The starting design was an antibody Fv modelled against a CcdB family protein from Paracoccus.

Target: MAQFDVYRLPDGRHLVDLQTDLVTVEASRITAPMVRPTSPLALTRLTPPVRLNDQDWVVIVPQLAAIPARNLRQRVGSLSDHADEIFRAIDILTHGF

Starting design: VH: EVQLQQSGPVLVKPGASVKISCKASGYKYAFLNMHWVRQSNGKSLEWIGRIYLKDESTSYKHNFKDKASLTVDKSSSTAYMELHSLTSEDSAVYYCARNFGEYWGQGTTLTVSS VL: QAVVTQESALTTSPGETVTLTCRSSTGAITAINSVNWVQEKPDHLFTGLIAGTYDRLPGVPARFSGSLIGDKAALTITGAQTEDEAIYFCALYYEGTNVFGGGTKLTVL

Predicted structure:
């Protein structure tokens, strides 16, 4: 379980783990949901587009939520290649810049 | 609704280069990941490569690294594949596909004839 | 590098459940691998069905589902229909590239 790991939940939702590896929180991970882009594809600085396994996704950073760590079971990839865009969106959400 | 419109069929001589276009209609940035695939002999599919619109990074299948060059024009939402040093073995139908298989272009028939 | 293998042909009947498989020469297909399924109908009409091994694409009928069965990826058609007669390709995402299988011709009689 590492920052930027992507999990598929049993109901088909996808979550990216955004919790830093430098902090231990035993029961939960802070996550954001991902959705497949639909038409129209709206790109904002708070909803960065990402590539997962050569597929287009959008990370919905404003919907950060803590998820019980025990619910993050099926890892389907990583968004570590998109860390800078995701961090920028989190910074905008939390700090305005 | 997103549509992928490819350039028309091409007939060229061996040794030529050709550039095939794939225009995504709909909204600006109607694709972010564009894949290119070819079908030879009416059955075999080969993945050629992919270009990511945001940073224009590319990935190619090993045997296409020197054959294909992928580019994009962000302002027109158009992806391009240039094919180099063509031989008769490159005769096939070439497809663009968004989100790897979600939406497909209509295909561009390439004929390389001596 | 990777070779992806599919059944060359399968026959089913309307209303039957049929399962197509997709196997990798590199080992078992797991949840961290991504397999896409694509349907080809006459006149080179390609339609994406399944992405990310499991996820039915928008507009795809509910009778299509993707899964892992043992060491293979699988496409299951629950209650096959005559319009499902087509060629079905899987593509495996492997080491930054995609590899197609040879395709399965599904006949519905």
């Amino acid at each position: 379980m590492a920052q930027f790991d992507v999990y598929r939940l049993p109901d088909g939702r996808h979550l990216v783990d955004l919790q830093t590896d430098l902090v231990t929180v035993e029961a939960s991970r802070i996550t954001a949901p991902m959705v497949r882009p639909t038409s129209p594809l709206a790109l904002t600085r708070l909803t960065p587009p990402v590539r997962l396994n050569d597929q287009d996704w959008v990370v919905i950073v404003p919907q950060l939520a803590a998820i019980p760590a025990r619910n993050l079971r099926q890892r389907v990839g990583s968004l570590s290649d998109h860390a800078d865009e995701i961090f920028r969106a989190i910074d905008i959400l939390t700090h305005g810049f | 609704e997103v549509q992928l419109q490819q350039s028309g069929p091409v007939l060229v001589k061996p040794g030529a280069s050709v550039k095939i276009s794939c225009k995504a209609s709909g909204y600006k940035y109607a694709f972010l990941n564009m894949h290119w695939v070819r079908q030879s002999n009416g059955k075999s599919l080969e993945w050629i490569g992919r270009i990511y619109l945001k940073d224009e990074s590319t990935s190619y299948k090993h045997n296409f690294k020197d054959k294909a060059s992928l580019t994009v024009d962000k302002s027109s939402s158009t992806a391009y594949m240039e094919l180099h040093s063509l031989t008769s073995e490159d005769s096939a139908v070439y497809y663009c596909a968004r989100n790897f298989g979600e939406y497909w272009g209509q295909g561009t028939t390439l004929t390389v004839s001596s | 590098q990777a070779v992806v293998t599919q059944e060359s042909a399968l026959t089913t009947s309307p209303g039957e459940t049929v399962t197509l498989t997709c196997r990798s020469s590199t080992g078992a297909i797991t949840a961290i691998n991504s397999v896409n399924w694509v349907q080809e109908k006459p006149d080179h009409l390609f339609t994406g069905l399944i992405a990310g091994t499991y996820d039915r694409l928008p507009g795809v009928p509910a009778r299509f589902s993707g899964s892992l069965i043992g060491d293979k990826a699988a496409l299951t058609i629950t209650g096959a229909q005559t319009e499902d007669e087509a060629i079905y390709f899987c593509a495996l995402y492997y080491e930054g590239t995609n590899v197609f299988g040879g395709g399965t011709k599904l006949t519905v009689l």

All structures and outcomes here were inferred from computational predictions, not measured. Residues are numbered sequentially along each chain.

The Fv sat around target Asn53 to Asp56. Heavy Arg50 formed a salt bridge with target Asp54, while heavy Leu32, Asn33 and Asn99 hydrogen-bonded to target Asp56. Further out, heavy Lys54 paired with target Glu85, and light Asp55 with target Arg8 and Arg36.

## Mutant 1

Heavy Y52W + heavy N99E + light S34K ranked far worse than the starting baseline. Heavy Tyr52 had lain against target Arg51 and His82, heavy Asn99 against target Gln55 and Asp56, and light Ser34 against target Asn53. The mutant could not be placed reliably, leaving the cause unresolved.

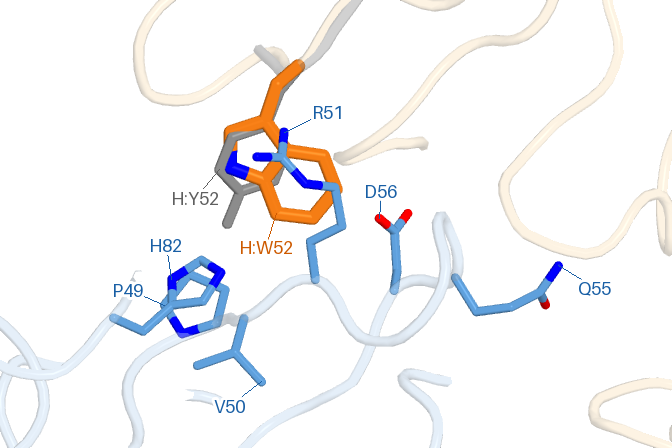
Heavy Y52W overlaid on the baseline pose near target Pro49, Arg51 and His82, with the old side chain gray, the new orange and the target blue. Throughout, dashed lines are the polar contacts of just the one model drawn; some don't hold up in repeat predictions, and the text doesn't count them.

## Mutant 2

Heavy N99D + light I32Y + light Y93R was far inferior by the score, with no dependable pose. Light Ile32 had only grazed the target, but light Tyr93 had covered target Asn53 and Asp54, so losing that ring may have contributed.

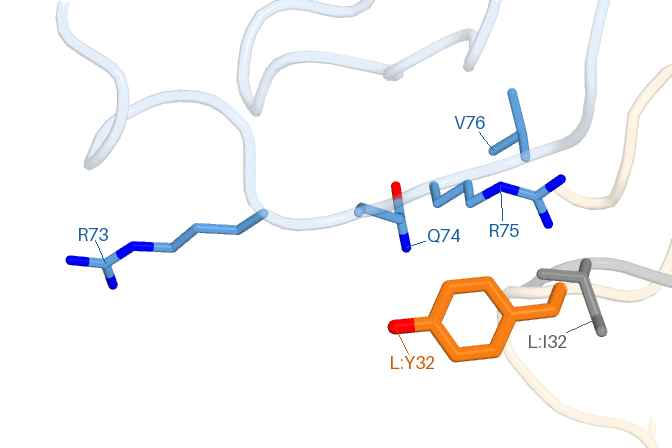
Light I32Y overlaid on the baseline pose near target Arg75 and Val76.

## Mutant 3

Heavy Y29R + light N98I was predicted to bind much more weakly. Its placement was uncertain, but charge replaced a ring that had rested on target Leu43, and isoleucine could not reproduce light Asn98's hydrogen bond to target Asp54.

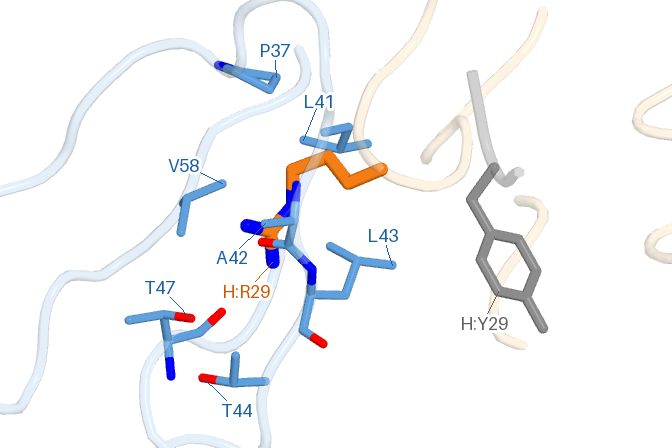
Heavy Y29R overlaid on the baseline pose near target Leu41 and Leu43.

## Mutant 4

Heavy Y52I + heavy K54Q + light Y54D ranked far worse and gave no trustworthy structure. It removed the charge paired with target Glu85 and the rings against target Arg51 and Arg8, any of which might have mattered.

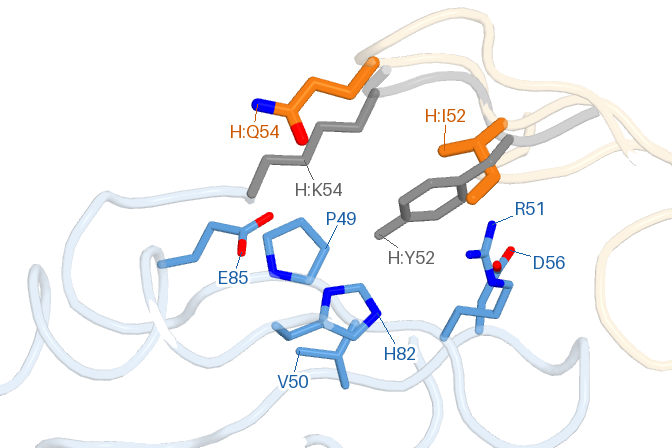
Heavy Y52I + heavy K54Q overlaid on the baseline pose near target Arg51 and Glu85.

## Mutant 5

Light Y54F ranked better and became the baseline. The ring stayed against target Arg8 and Gln74 without its hydrogen bond to the latter, suggesting that the hydroxyl was dispensable. Heavy Tyr27 gained contact with target Ser39, while heavy Leu32 and His35 lost hydrogen bonds. These shifts did not clearly explain the gain.

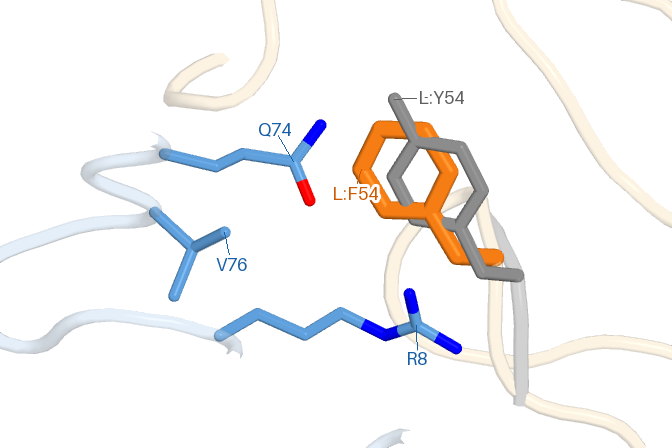
Light Y54F beside target Arg8, Gln74 and Val76.

## Mutant 6

Heavy R50K + heavy N99E + light D55H was predicted to destabilize the complex greatly. No reliable pose emerged. Histidine removed the negative charge facing target Arg8 and Arg36, and lysine may have matched target Asp54 less well than arginine had.

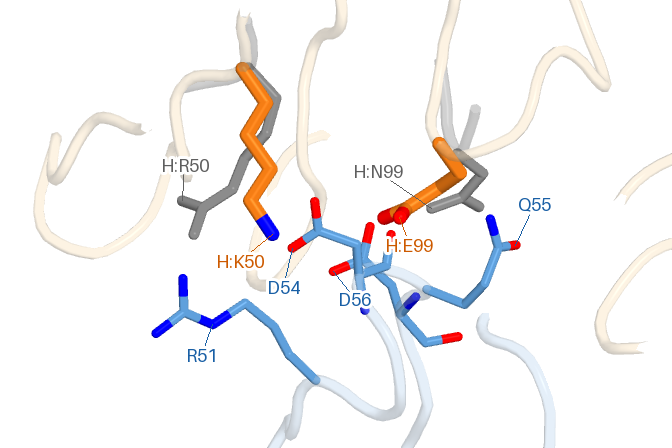
Heavy N99E + heavy R50K overlaid on the baseline pose near target Asp54 and Asp56.

## Mutant 7

Heavy N99Y + heavy F100Y + light A31G ranked far worse, and its geometry was doubtful. Heavy Phe100 had made no lasting contact. Tyrosine at heavy 99 may have crowded target Gln55 and Asp56, while glycine removed light Ala31's methyl near target Gln74.

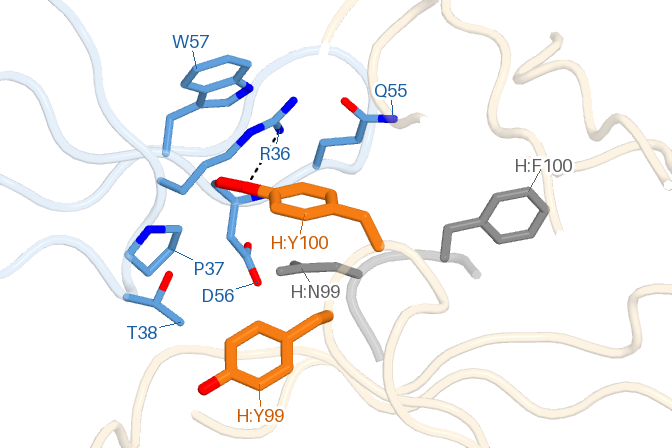
Heavy N99Y + heavy F100Y near target Arg36, Gln55 and Asp56.

## Mutant 8

Much weaker binding was predicted for heavy Y29R + heavy Y52K + light I32L. The original residues had touched target Leu41 (faintly), Arg51, and Arg75 with Val76, respectively. Lysine beside target Arg51 could have been repelled, but there was no credible pose to check.

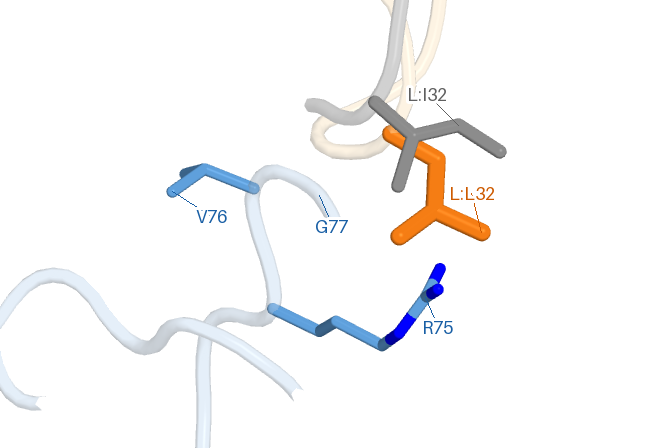
Light I32L overlaid on the baseline pose near target Arg75 and Val76.

## Mutant 9

Heavy K28T + heavy N99S + light I29V ranked level with the baseline and was not kept. Heavy 28 and light 29 made no consistent contact before or after. Heavy Ser99 only brushed target Gln55 and Asp56, but heavy Asn33 and His35 regained interactions with target Arg51 and Asp54, perhaps compensating.

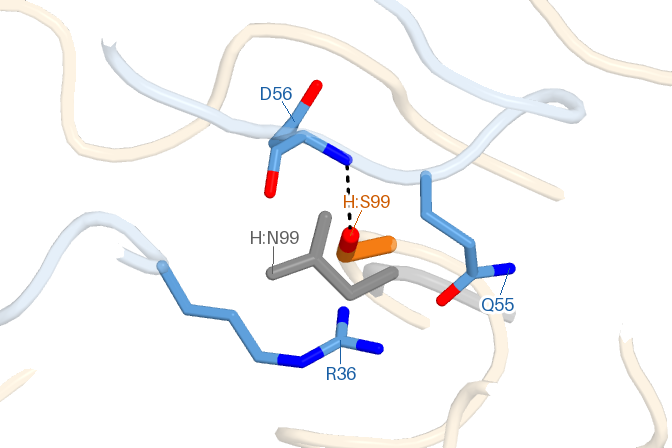
Heavy N99S beside target Gln55 and Asp56.

## Mutant 10

By the score, heavy Y29D + heavy Y52F + light F54L was far inferior. It lost the ring against target Arg8 and Gln74, introduced charge near target Leu41 and removed a hydroxyl near target Arg51. Without a settled pose, no cause stood out.

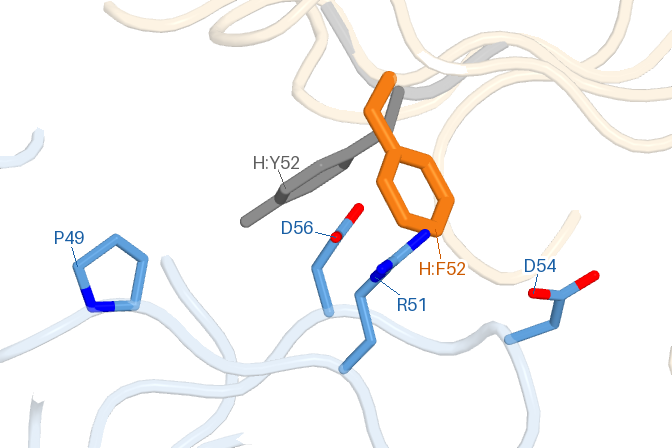
Heavy Y52F overlaid on the baseline pose near target Pro49 and Arg51.

## Mutant 11

Heavy N99D + light I32E + light N98H was predicted to bind more tightly and became the baseline. Light Glu32 kept the contact with target Arg75 and Val76 and added a salt bridge to that arginine. Light His98 hydrogen-bonded to target Asp54, which asparagine had by then scarcely reached. Heavy Asp99 hydrogen-bonded to the backbone of target Asp56 despite their like charges. Better polar pairing plausibly helped, though no replacement was tested alone.

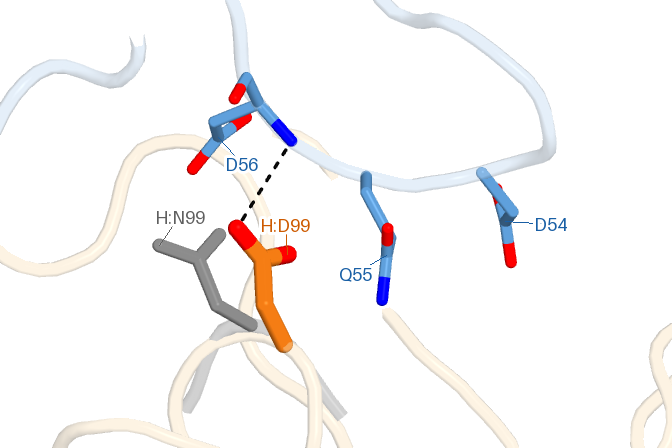
Heavy N99D beside target Asp54, Gln55 and Asp56.

## Mutant 12

Heavy N33Y + heavy R50W ranked far worse and could not be positioned with confidence. Heavy Asn33 had hydrogen-bonded to target Asp54 and Asp56, and heavy Arg50 had paired with the former. Bulky aromatics probably suited this acidic patch poorly.

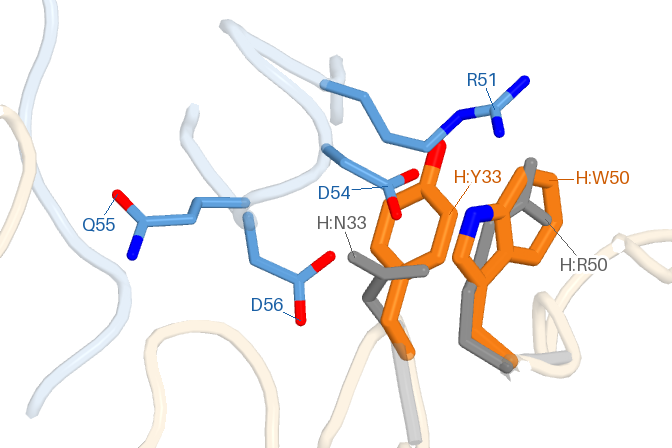
Heavy N33Y + heavy R50W overlaid on the baseline pose near target Asp54 and Asp56.

## Mutant 13

Light E95G left the ranking essentially unchanged and was not carried forward. Neither residue engaged the target steadily, which likely explained the tolerance.

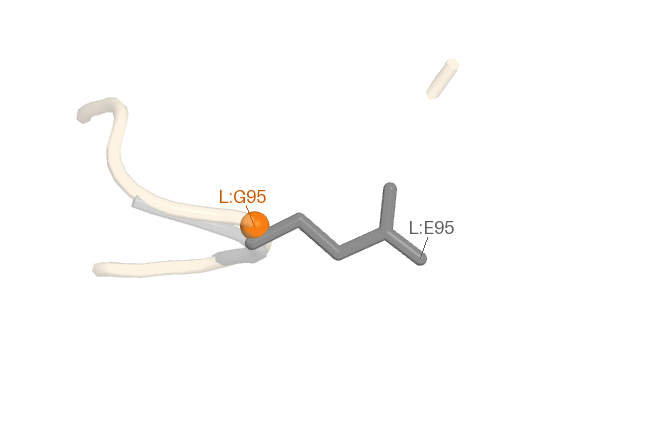
Light E95G, with no target residue close enough to draw.

## Mutant 14

Heavy Y52W + heavy D99L + light F54D was predicted to destabilize the complex. Heavy Trp52 spread across target Pro49 to Arg51 and His82 and hydrogen-bonded to target Asp56, but heavy Leu99 let go of target Gln55 and Asp56. Light Asp54 gained a salt bridge to target Arg8 as light Asp55 lost its own, and the ring's contact with target Gln74 disappeared. The losses apparently outweighed the gains.

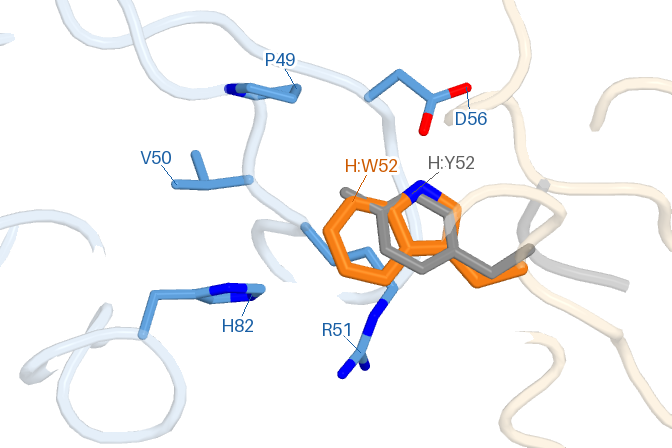
Heavy Y52W beside target Pro49, Arg51, Asp56 and His82.

## Mutant 15

Heavy Y27L + heavy R50H + light D55Y was far inferior by the score and lacked a convincing pose. Heavy Tyr27 had only skimmed target Ser39, so the likelier costs were replacing the salt-bridge partners of target Asp54, Arg8 and Arg36.

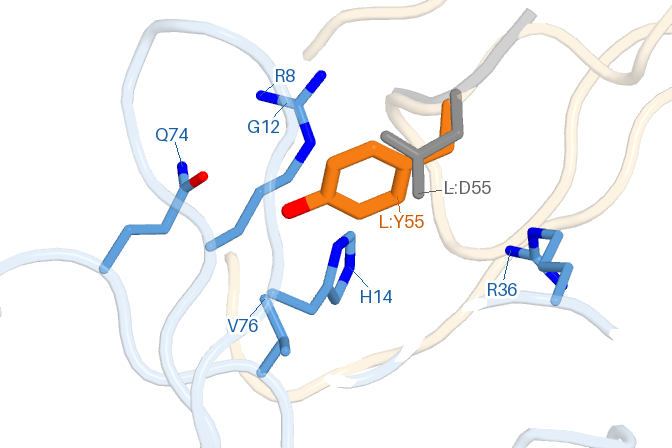
Light D55Y overlaid on the baseline pose near target Arg8 and Arg36.

## Mutant 16

Heavy Y52I was predicted to bind more weakly. Isoleucine still touched target Arg51, but heavy Asp99 lost its contact with target Gln55 and its hydrogen bond to target Asp56. Tyrosine's flat ring may have seated the neighbouring loops better than a branched side chain did.

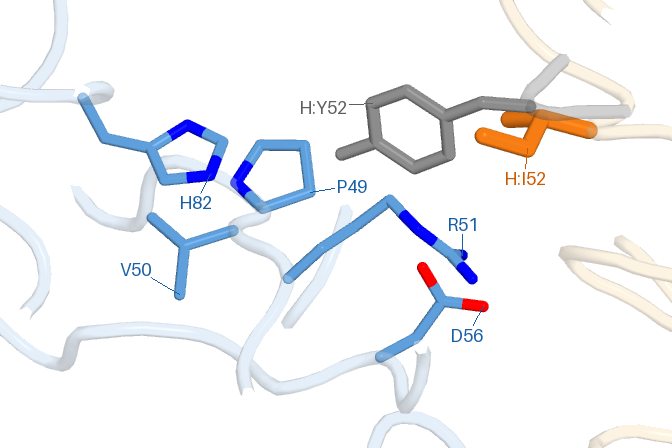
Heavy Y52I beside target Pro49, Arg51 and Asp56.

## Mutant 17

Heavy N33S + heavy F100L was superior by the score and became the baseline. Heavy Ser33 kept the backbone hydrogen bond to target Asp56 and bonded to it through the side chain too, whereas asparagine had reached toward target Asp54. Light Gly52 gained a hydrogen bond to target Gln55, and heavy Tyr27 and Leu32 settled onto target Pro40 and Leu41. Heavy 100 had no persistent contact either way, though it could have acted indirectly.

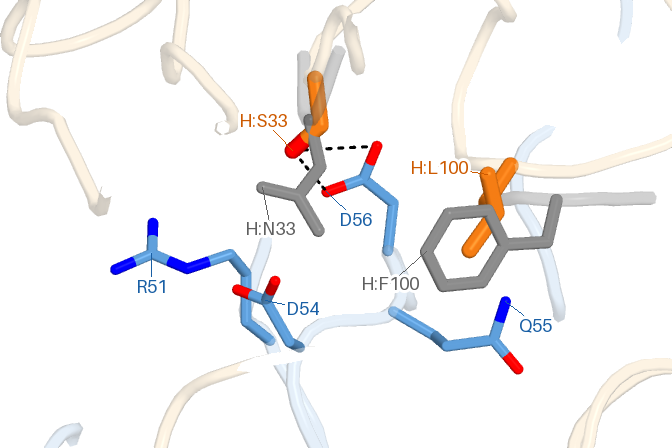
Heavy N33S + heavy F100L near target Asp54, Gln55 and Asp56.

## Mutant 18

Heavy L32D ranked far worse. Leucine had nestled against target Pro37, Leu41 and Asp56. Aspartate gave up that packing and put negative charge beside target Asp56, while light Gly52 lost its bond to target Gln55. Lost hydrophobic contact and repulsion probably both contributed.

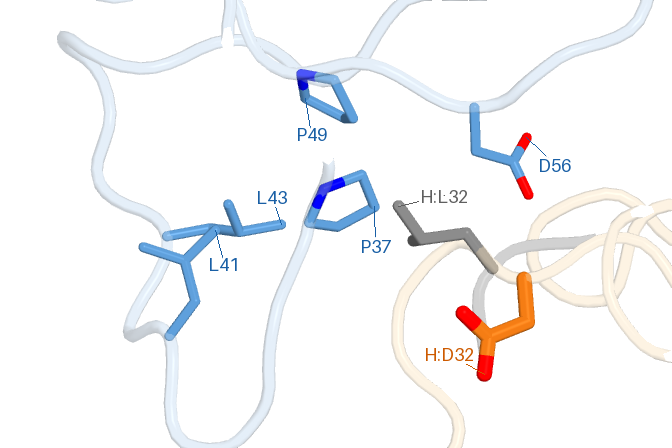
Heavy L32D beside target Pro37, Leu41 and Asp56.

## The final design

Mutant 17 was the best overall, ranking far better than the start with a confidently predicted interface. It carried heavy N33S + N99D + F100L and light I32E + Y54F + N98H.

Final design: VH: EVQLQQSGPVLVKPGASVKISCKASGYKYAFLSMHWVRQSNGKSLEWIGRIYLKDESTSYKHNFKDKASLTVDKSSSTAYMELHSLTSEDSAVYYCARDLGEYWGQGTTLTVSS VL: QAVVTQESALTTSPGETVTLTCRSSTGAITAENSVNWVQEKPDHLFTGLIAGTFDRLPGVPARFSGSLIGDKAALTITGAQTEDEAIYFCALYYEGTHVFGGGTKLTVL

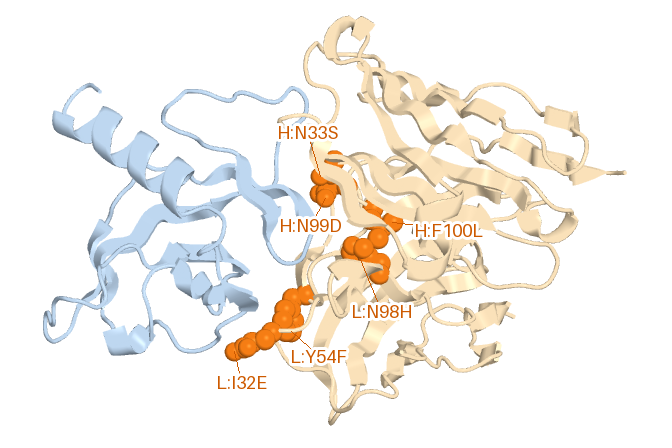
The final complex, with the target pale blue, the binder pale orange and side chains that differ from the start as orange spheres.

The predictions favored polar partners around target Asp54 to Asp56: heavy Arg50 and light His98 for the first aspartate, and compact heavy Ser33 and Asp99 for the second. Around this centre they favored opposite charges, with light Asp55 facing target Arg8 and Arg36, light Glu32 facing target Arg75, and heavy Lys54 facing target Glu85. Packing came from hydrophobic heavy Leu32 and from aromatic rings: heavy Tyr52 on target Arg51, light Phe54 on target Arg8 and Gln74, and light Tyr93 on target Asn53 and Asp54.

Single replacements supported phenylalanine over tyrosine at light 54 and argued against aspartate at heavy 32 or isoleucine at heavy 52. On the weaker evidence of combined replacements, the predictions also disfavored larger side chains at heavy 33 and 99, removing the ring at light 54, and replacing heavy Arg50 or light Asp55.